# Side-chain swaps in a nanobody against a DUF861 protein

The target is a DUF861 domain-containing protein from Eubacteriales, or possibly one domain of it: MGEKAMKKLICLSDVKGLHSENKKDVYIEEGTIITPAARDYVKLNNMVFVERKEECKMMDKLDVAGLSKEDLYKILKVLVDRGLLDVETKPYQAEKSGNGFKLVRGNTAKLEALFPDTNGDKVKYVELIHAEDSPMQSGYFTIDRSCFKTTTEIFETYYIVEGVLDIKVNGNKFRAYKGDVLSIPKGSEIECSSEGFVNIFYTCGDK

The starting nanobody, numbered sequentially along its chain, is: DVQLVESGGGLVQPGGSLRLSCAASESVRNFNSMAWYRQGPGEQRELVAVIINPFGPRYADSVKGRFTISRDNAKNMVYLLMSNLRPEDTAVYYCNRKNKGPWGQGTQVTVSS

Co-folded model of the target and the binder:
Amino acid sequence: MGEKAMKKLICLSDVKGLHSENKKDVYIEEGTIITPAARDYVKLNNMVFVERKEECKMMDKLDVAGLSKEDLYKILKVLVDRGLLDVETKPYQAEKSGNGFKLVRGNTAKLEALFPDTNGDKVKYVELIHAEDSPMQSGYFTIDRSCFKTTTEIFETYYIVEGVLDIKVNGNKFRAYKGDVLSIPKGSEIECSSEGFVNIFYTCGDK
Amino acid sequence: DVQLVESGGGLVQPGGSLRLSCAASESVRNFNSMAWYRQGPGEQRELVAVIINPFGPRYADSVKGRFTISRDNAKNMVYLLMSNLRPEDTAVYYCNRKNKGPWGQGTQVTVSS
């Protein structure tokens, strides 16, 4: 019982199984016993034995011709910085399925100012559902003792996540609190502000 | 696969005006945000103006009061009206969604001194 470890054995049925799955590589380890029938079958059917000695870290082994992971990162950063490669560094984490479903992990979302060089820009946002995802785009925005004024180009719905929103709509003043929902028709003259802080989920859609 | 085509650039004297246009290919319509960027000789591309729901138009400090961004969502068109142009406005102008590729060829604006 103690030291009798069975060596790995590759039989004809093993290689036939792989062949039926259209797999041409038969992975073996040091000390694997291969039956003569299995060896003959592999040879006759354009298959090969591939010995794995220390290679089971496929994700950690994305080597490029003598480059370290650090070197690769530096090259990718240069390519992105020069506009030669578009790496999707989104300000949120998301999961998708093939039918167009998208789940965004809201607690990973990072809000940004519209212009990164603007001092005191106290309106920040993040778009989470884009035009590529949906005809109805959505995200978060925050106002920190600031305001913005615009005429809406599209139907907008706001949900107050936290804080207090002051909104003027076509000259009429309203105050919205956590949990409130606002429906803002296309073409509305709005001024959004907060005396403190407000965090808003928004969605924009046609009609 | 969205392709963006800029037009309307040219040579203009200081103090003059130009209107730039941007047409997006029809594969995706009604982007929530559209922006104009510019890149001067030997410089990095910089954001000049953006029009974005729910905030409306916003501008870099260097062009505020002189440039106006607008759009026609039904036609998937974006415009930049540039007035009181200065030699430092000389650049290739690009339209795109904020911080997104791919980029078009741009349209050259040259303000002769």
């Amino acid at each position: 019982m103690g030291e009798k470890a069975m060596k790995k054995l590759i039989c004809l049925s093993d290689v036939k199984g792989l062949h039926s799955e259209n797999k041409k590589d038969v992975y073996i380890e040091e000390g694997t016993i291969i039956t003569p029938a299995a060896r003959d079958y592999v040879k006759l059917n354009n298959m090969v034995f591939v010995e794995r000695k220390e290679e089971c870290k496929m994700m950690d082994k994305l080597d490029v011709a003598g480059l370290s992971k650090e070197d690769l990162y530096k090259i990718l950063k240069v390519l992105v910085d020069r506009g030669l490669l578009d790496v999707e560094t989104k300000p949120y984490q998301a999961e998708k399925s093939g039918n167009g479903f998208k789940l965004v992990r809201g607690n990973t979302a990072k809000l940004e100012a519209l212009f990164p060089d603007t001092n005191g820009d106290k309106v920040k946002y993040v778009e989470l559902i884009h035009a590529e995802d949906s005809p109805m785009q959505s995200g978060y925005f925050t106002i920190d003792r600031s305001c913005f004024k615009t005429t809406t180009e599209i139907f907008e719905t706001y949900y107050i996540v936290e804080g207090v929103l002051d909104i003027k709509v076509n000259g009429n003043k309203f105050r919205a609190y956590k949990g409130d929902v606002l429906s803002i028709p296309k073409g509305s003259e709005i001024e959004c502000s907060s005396e403190g802080f407000v965090n808003i989920f928004y969605t924009c859609g046609d009609k | 696969d969205v392709q963006l085509v800029e037009s309307g650039g040219g040579l203009v004297q200081p103090g003059g005006s130009l209107r730039l246009s941007c047409a997006a290919s029809e594969s995706v319509r009604n982007f929530n945000s559209m922006a104009w960027y510019r890149q001067g000789p030997g410089e990095q591309r910089e954001l000049v103006a953006v029009i974005i729901n729910p905030f409306g138009p916003r501008y870099a400090d260097s062009v505020k009061g002189r440039f106006t961004i607008s759009r026609d969502n039904a036609k998937n068109m974006v415009y930049l009206l540039m007035s009181n142009l200065r030699p430092e406005d000389t650049a290739v102008y690009y339209c795109n969604r904020k911080n997104k590729g791919p980029w078009g060829q741009g349209t050259q604006v040259t303000v002769s001194s």

All structures and effects on binding here are a model's predictions, not measurements.

## 1. I52V/R58Q/G101N

With I52V/R58Q/G101N, predicted binding moves upward. In CDR2, V52 keeps the target's Y125 but releases L114, while Q58 keeps L114 but releases F115. Position 101 in CDR3 stays peripheral. The binder resettles, and its K98 gains a salt bridge to the target's E112. No single swap can take the credit, and all three enter the working design.

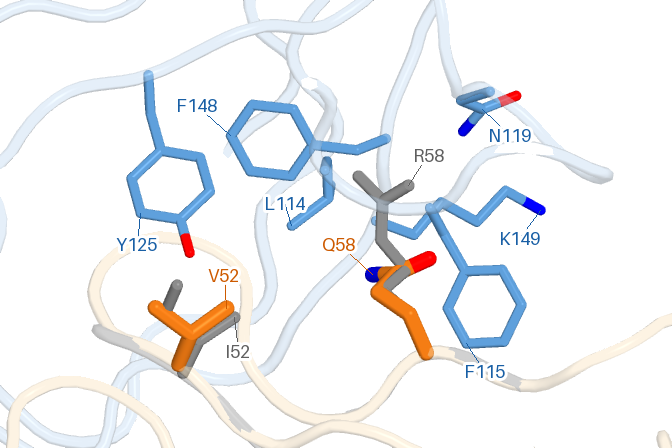
R58Q and I52V near target L114, F115 and Y125, with the old binder laid onto the new pose, old side chains gray, new ones orange and target residues blue. Only one of the repeated predictions is pictured each time, with dashes for its possible hydrogen bonds; only those that persist from model to model count as bonds in the text.

## 2. P54V/F55L

P54V/F55L in CDR2 is predicted to favor binding. Valine retains proline's contacts with the target's F141 and Y202. Leucine gives up V123 but still nestles among L114, Y125, F141 and F148, so this greasy pocket does not seem to need an aromatic partner. As the binder adjusts, its S33 gains a hydrogen bond to the target's Y125. Both swaps are carried forward.

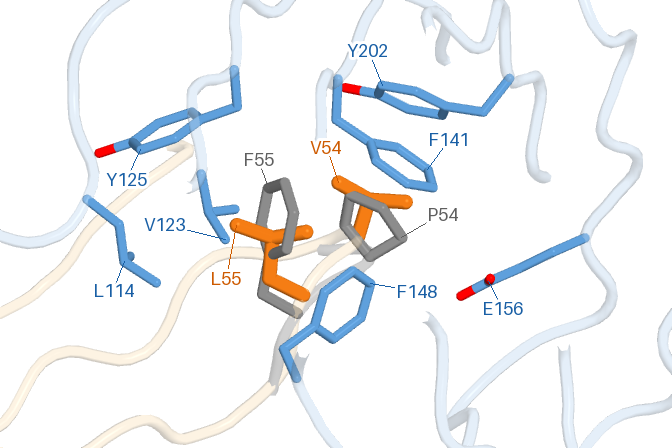
F55L and P54V among target L114, Y125, F141, F148 and Y202.

## 3. L55R

When L55R is applied, modelled binding weakens sharply. Arginine forms a salt bridge with the target's E156 and reaches Y202, but abandons Y125 and F148. Placing a charge among hydrophobic residues probably costs more than the bridge repays. L55 stays.

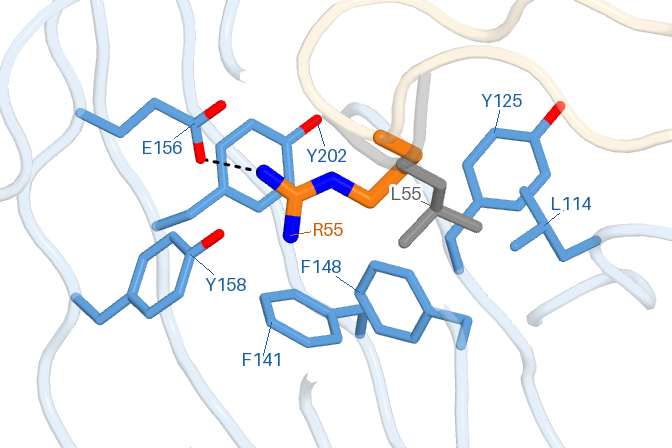
L55R beside target Y125, F148, E156 and Y202.

## 4. N53R

Versus the working design, N53R is predicted to be the stronger binder. The CDR2 asparagine only grazes the target's E127 and E156. Arginine is long enough to form a salt bridge with E127 while lying against Q137 and C204, which plausibly explains the gain. Next door, the binder's V54 trades F141 for E156 and C204. R53 joins the working design.

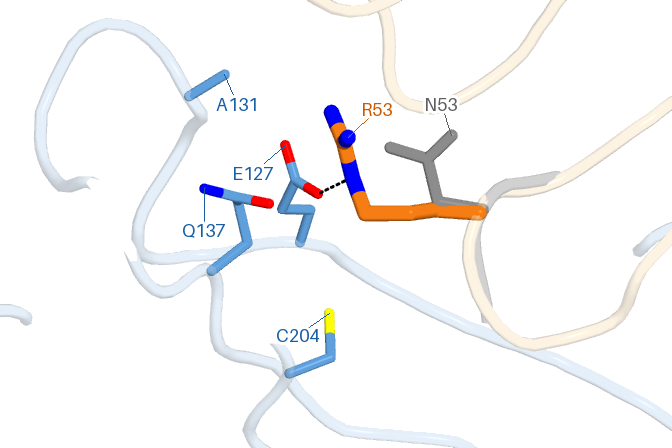
N53R with target E127, Q137 and C204.

## 5. N32D/S33R/Y59R

For N32D/S33R/Y59R, the predicted direction is steeply downward. In CDR1, D32 hydrogen-bonds to the target's Y125 but brings a negative charge close to E127. R33 exchanges serine's bond to Y125 for a salt bridge with E112, already the partner of the binder's K98. Position 59 remains marginal. Repulsion and crowding are both plausible causes, and the variant is dropped.

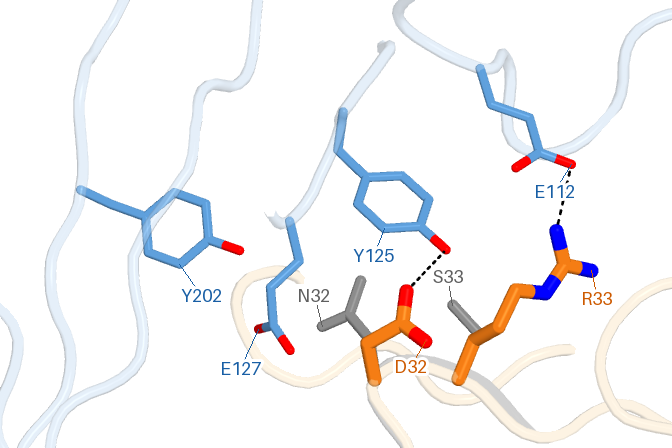
N32D and S33R near target E112, Y125 and E127.

## 6. V54K/P57H/K100S

V54K/P57H/K100S strongly disfavors binding in the model. K54 pairs with the target's E156, but sits among aromatic F141, Y158 and Y202, while the binder's R53 loses Q137 and C204. H57 and S100 lose what little contact those positions had. Burying lysine may be the problem, although it is not tested alone. None is kept.

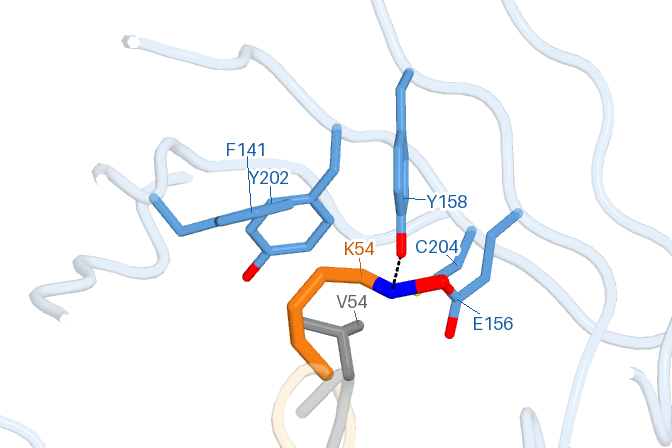
V54K among target F141, E156, Y158 and Y202.

## 7. R29F/K98W

With R29F/K98W applied, the predicted hold on the target loosens greatly. Position 29 in CDR1 has little contact to lose. K98, however, bridges to the target's E112 and hydrogen-bonds to Y125 and the backbone of A113 and L114. Tryptophan keeps only a nonpolar contact with L114, and the binder moves, breaking its R53 bridge to E127. Losing the lysine's network is the likelier cause, and both swaps are discarded.

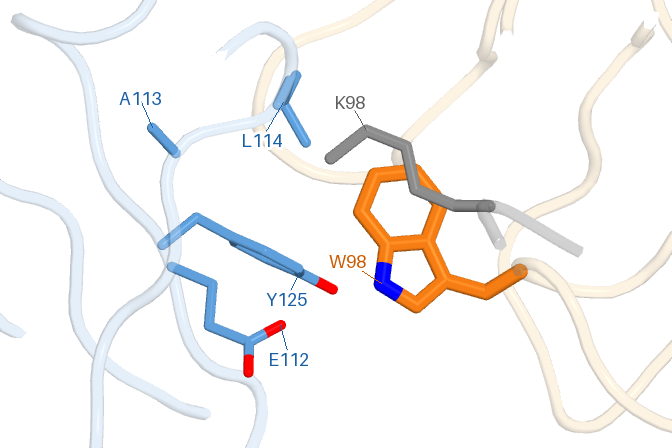
K98W beside target E112, A113, L114 and Y125.

## 8. V54I

Against the working design, V54I is expected to bind about equally well. Isoleucine adds the target's F141 and Y158 but loses C204. The site apparently accepts a slightly larger hydrophobic side chain without rewarding it, so V54 remains.

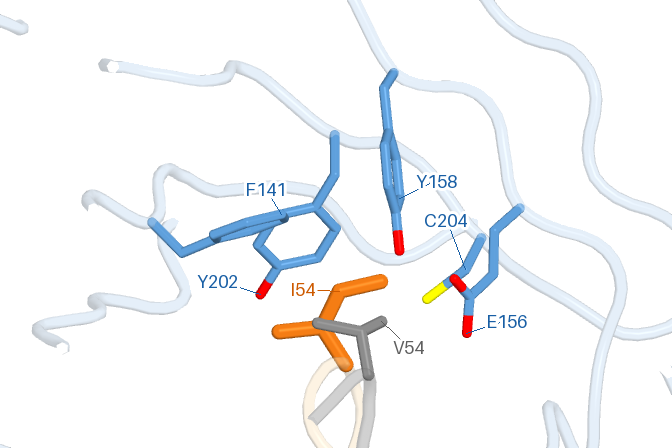
V54I with target F141, Y158, Y202 and C204.

## 9. S33V/R53K/N101G

Predicted binding heads downward with S33V/R53K/N101G. Valine lacks the hydroxyl that bonds to the target's Y125. K53 hydrogen-bonds to Q137 but misses the E127 salt bridge, and position 101 has no lasting contact either way. The polar losses probably matter, along with a broken bond from the binder's Q58 to the target's K149 backbone. The working design stands.

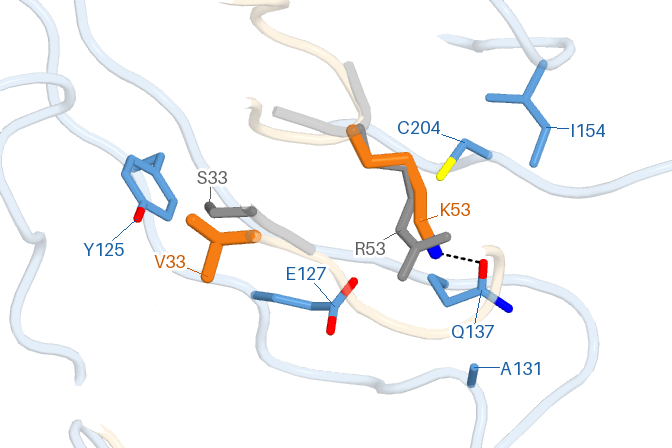
R53K and S33V near target Y125, E127 and Q137.

## 10. S33I/R53K/K100N

S33I/R53K/K100N is predicted to disfavor binding heavily. I33 rests against the target's Y125 without a hydrogen bond, K53 again misses E127, and N100 makes no stable contact. The binder's Q58 and K98 also lose bonds to the target's K149 and L114 backbone, respectively. A larger residue at 33 may disturb the nearby lysine, though the swaps cannot be separated. The variant is set aside.

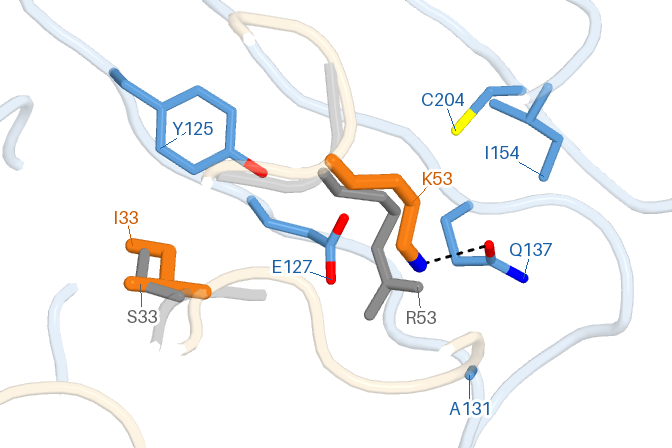
R53K and S33I near target Y125, E127 and Q137.

## 11. V50W/Y59W/K98Y

Once V50W/Y59W/K98Y is applied, binding is expected to weaken greatly. In CDR2, W50 keeps the target's F115, adds P116 and bonds to the L114 backbone, while W59 finds no partner. Y98 only brushes the region that lysine gripped. The binder repositions, and its framework L47 leaves F115. Again, added aromatic surface seems a poor exchange for the lysine's bonds, and nothing is kept.

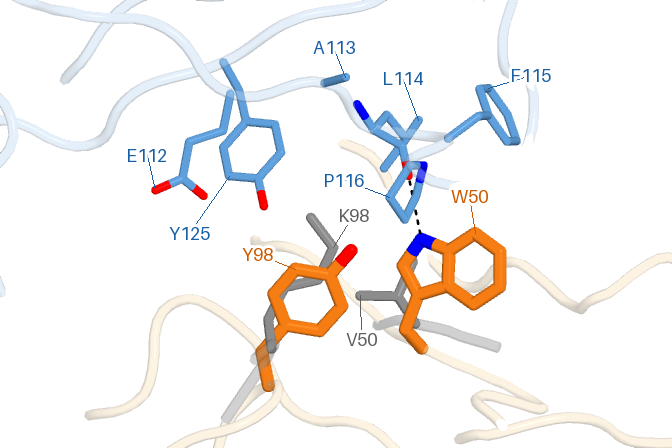
K98Y and V50W near target E112, L114, F115 and P116.

## 12. N30I/Y59R

Compared with the working design, N30I/Y59R is a roughly equal binder in the model. I30 in CDR1 meets the target's E132, while R59, like tyrosine, only skims F115. Tolerance of Y59R here suggests that the CDR1 swaps drove the loss in variant 5. Neither swap is adopted.

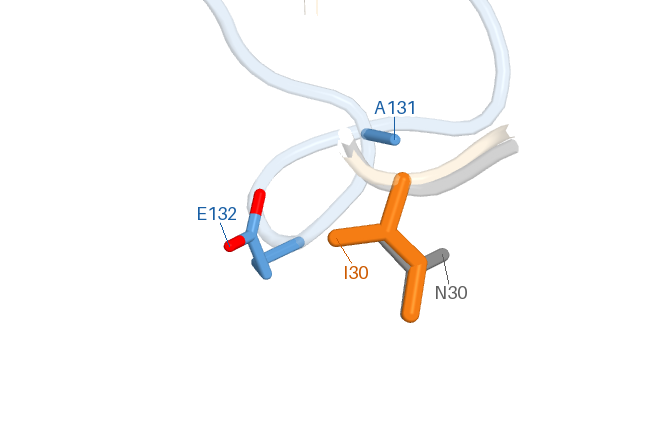
N30I beside target A131 and E132.

## 13. Q58L

For Q58L, predicted binding falls. Leucine preserves contact with the target's L114 and F115 but cannot hydrogen-bond to the K149 backbone. The binder's K98 also loses its bond to the L114 backbone. Glutamine probably suits this spot because it offers both packing and a polar tip, and it stays.

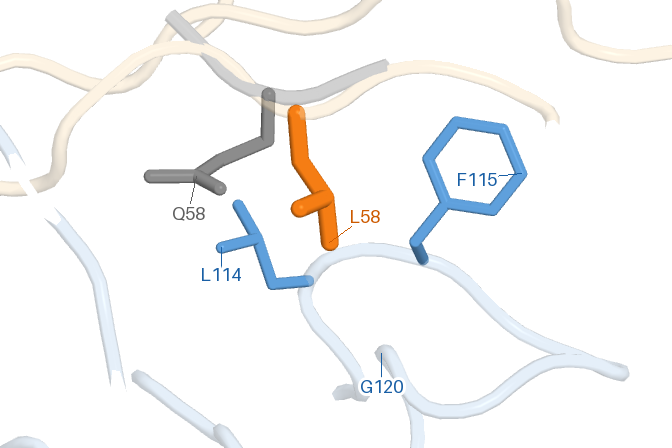
Q58L near target L114 and F115, with the old binder laid onto the new pose.

## 14. R53N/Q58R/K98R

R53N/Q58R/K98R weighs heavily against binding in the prediction. N53 gives up the target's E127, Q137 and C204. R58 gains V123 and a salt bridge to D121 but loses the K149 bond, and R98 makes none of lysine's polar bonds. Undoing the gain of variant 4 probably explains part of the drop. The working design is unchanged.

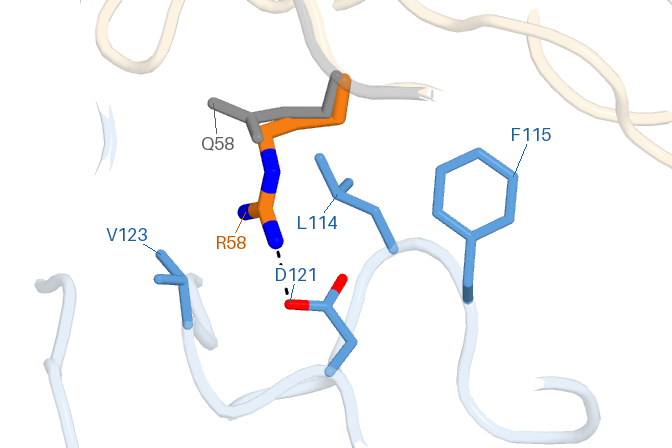
Q58R near target L114, F115, D121 and V123, with the old binder laid onto the new pose.

## 15. N101Y

When N101Y is applied, predicted binding holds about level. Tyrosine reaches the target's V80, D81 and G83, where asparagine had no consistent partner. These contacts lie outside the main site and appear to add little, so N101 remains.

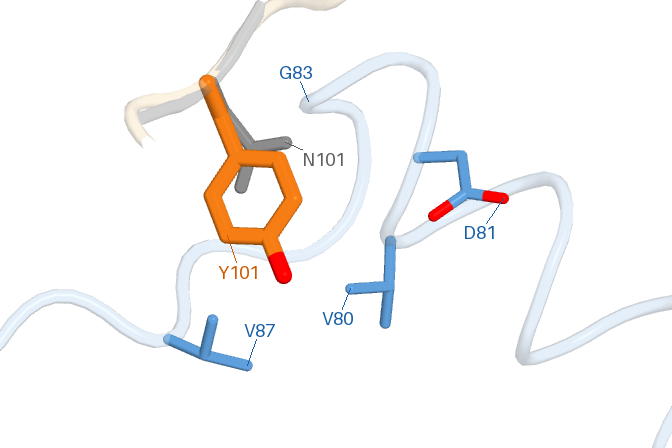
N101Y near target V80, D81 and G83, with the old binder laid onto the new pose.

## 16. N101H

Next to the working design, N101H is expected to bind about as well. Histidine touches only the target's V80. This supports reading 101 as a permissive edge position, and the swap is not taken up.

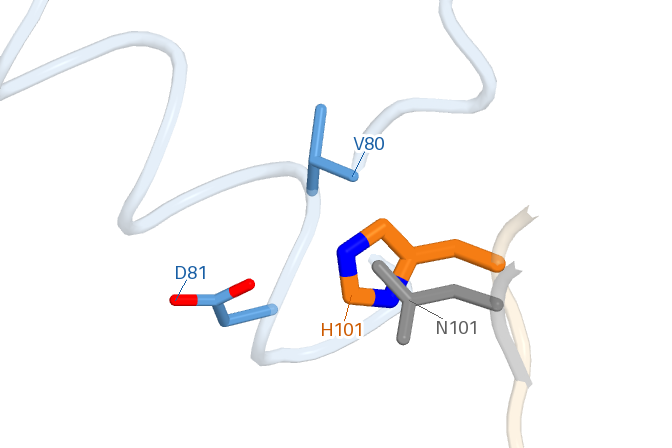
N101H beside target V80 and D81.

## 17. V52Q

With V52Q, computed binding drops steeply. Valine lies against the target's Y125, whereas glutamine leaves that ring for L114, and the binder's Q58 loses its bond to K149. A polar amide probably fits poorly between these largely hydrophobic residues. V52 is retained.

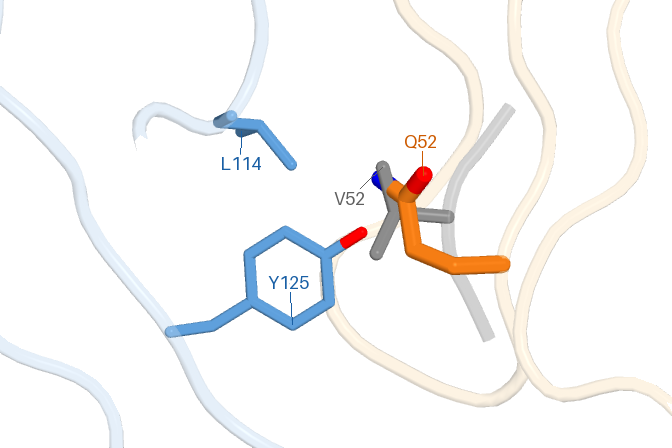
V52Q with target L114 and Y125.

## 18. R53K/K98R

R53K/K98R is predicted to disfavor binding. This time K53 does bridge to the target's E127, though it loses C204, and R98 reproduces lysine's polar bonds. Yet the binder's S33 and Q58 lose their hydrogen bonds to Y125 and K149. Side-chain shape therefore seems to matter as well as charge, and neither swap is kept.

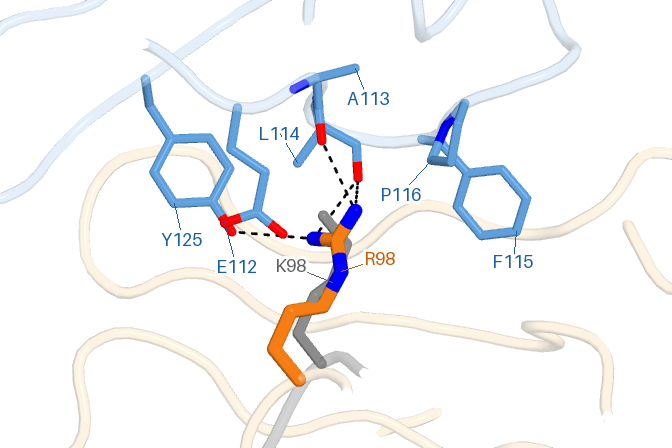
K98R with target E112, A113, L114 and Y125.

## What the predictions favor

The best design overall is variant 4, which carries I52V/N53R/P54V/F55L/R58Q/G101N. Its interface is modelled with confidence, and it is predicted to bind far better than the start.

Its sequence is: DVQLVESGGGLVQPGGSLRLSCAASESVRNFNSMAWYRQGPGEQRELVAVIVRVLGPQYADSVKGRFTISRDNAKNMVYLLMSNLRPEDTAVYYCNRKNKNPWGQGTQVTVSS

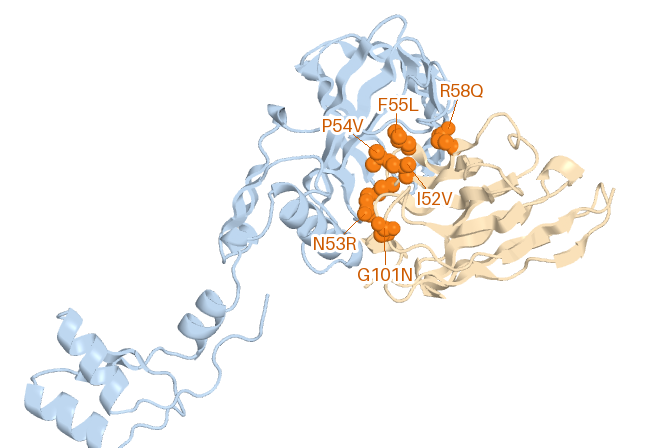
The final complex, with the target pale blue, the binder pale orange and side chains that differ from the start as orange spheres.

The predictions favor a hydrophobic CDR2 core. On the binder, that means valine at 52 against the target's Y125, valine or isoleucine at 54 beside Y202, and leucine at 55 among L114, Y125, F141 and F148. The binder's L47 and V50 cover the target's F115.

Around this core, the model prefers closely fitted polar side chains. The binder's R53 pairs with the target's E127, and K98 ties together E112, Y125 and the A113–L114 backbone. Small S33 bonds to Y125, and Q58 to the K149 backbone. Framework R71, never varied, bridges to the target's E153.

The clearest things to avoid on the binder are a charge at 55, even one that reaches the target's E156, glutamine at 52 and leucine at 58. Combined swaps also caution against lysine at 53 or 54, an acid at 32, and replacing S33 or K98. Positions 30, 59 and 101 appear tolerant, but the swaps tried there bring no clear predicted gain.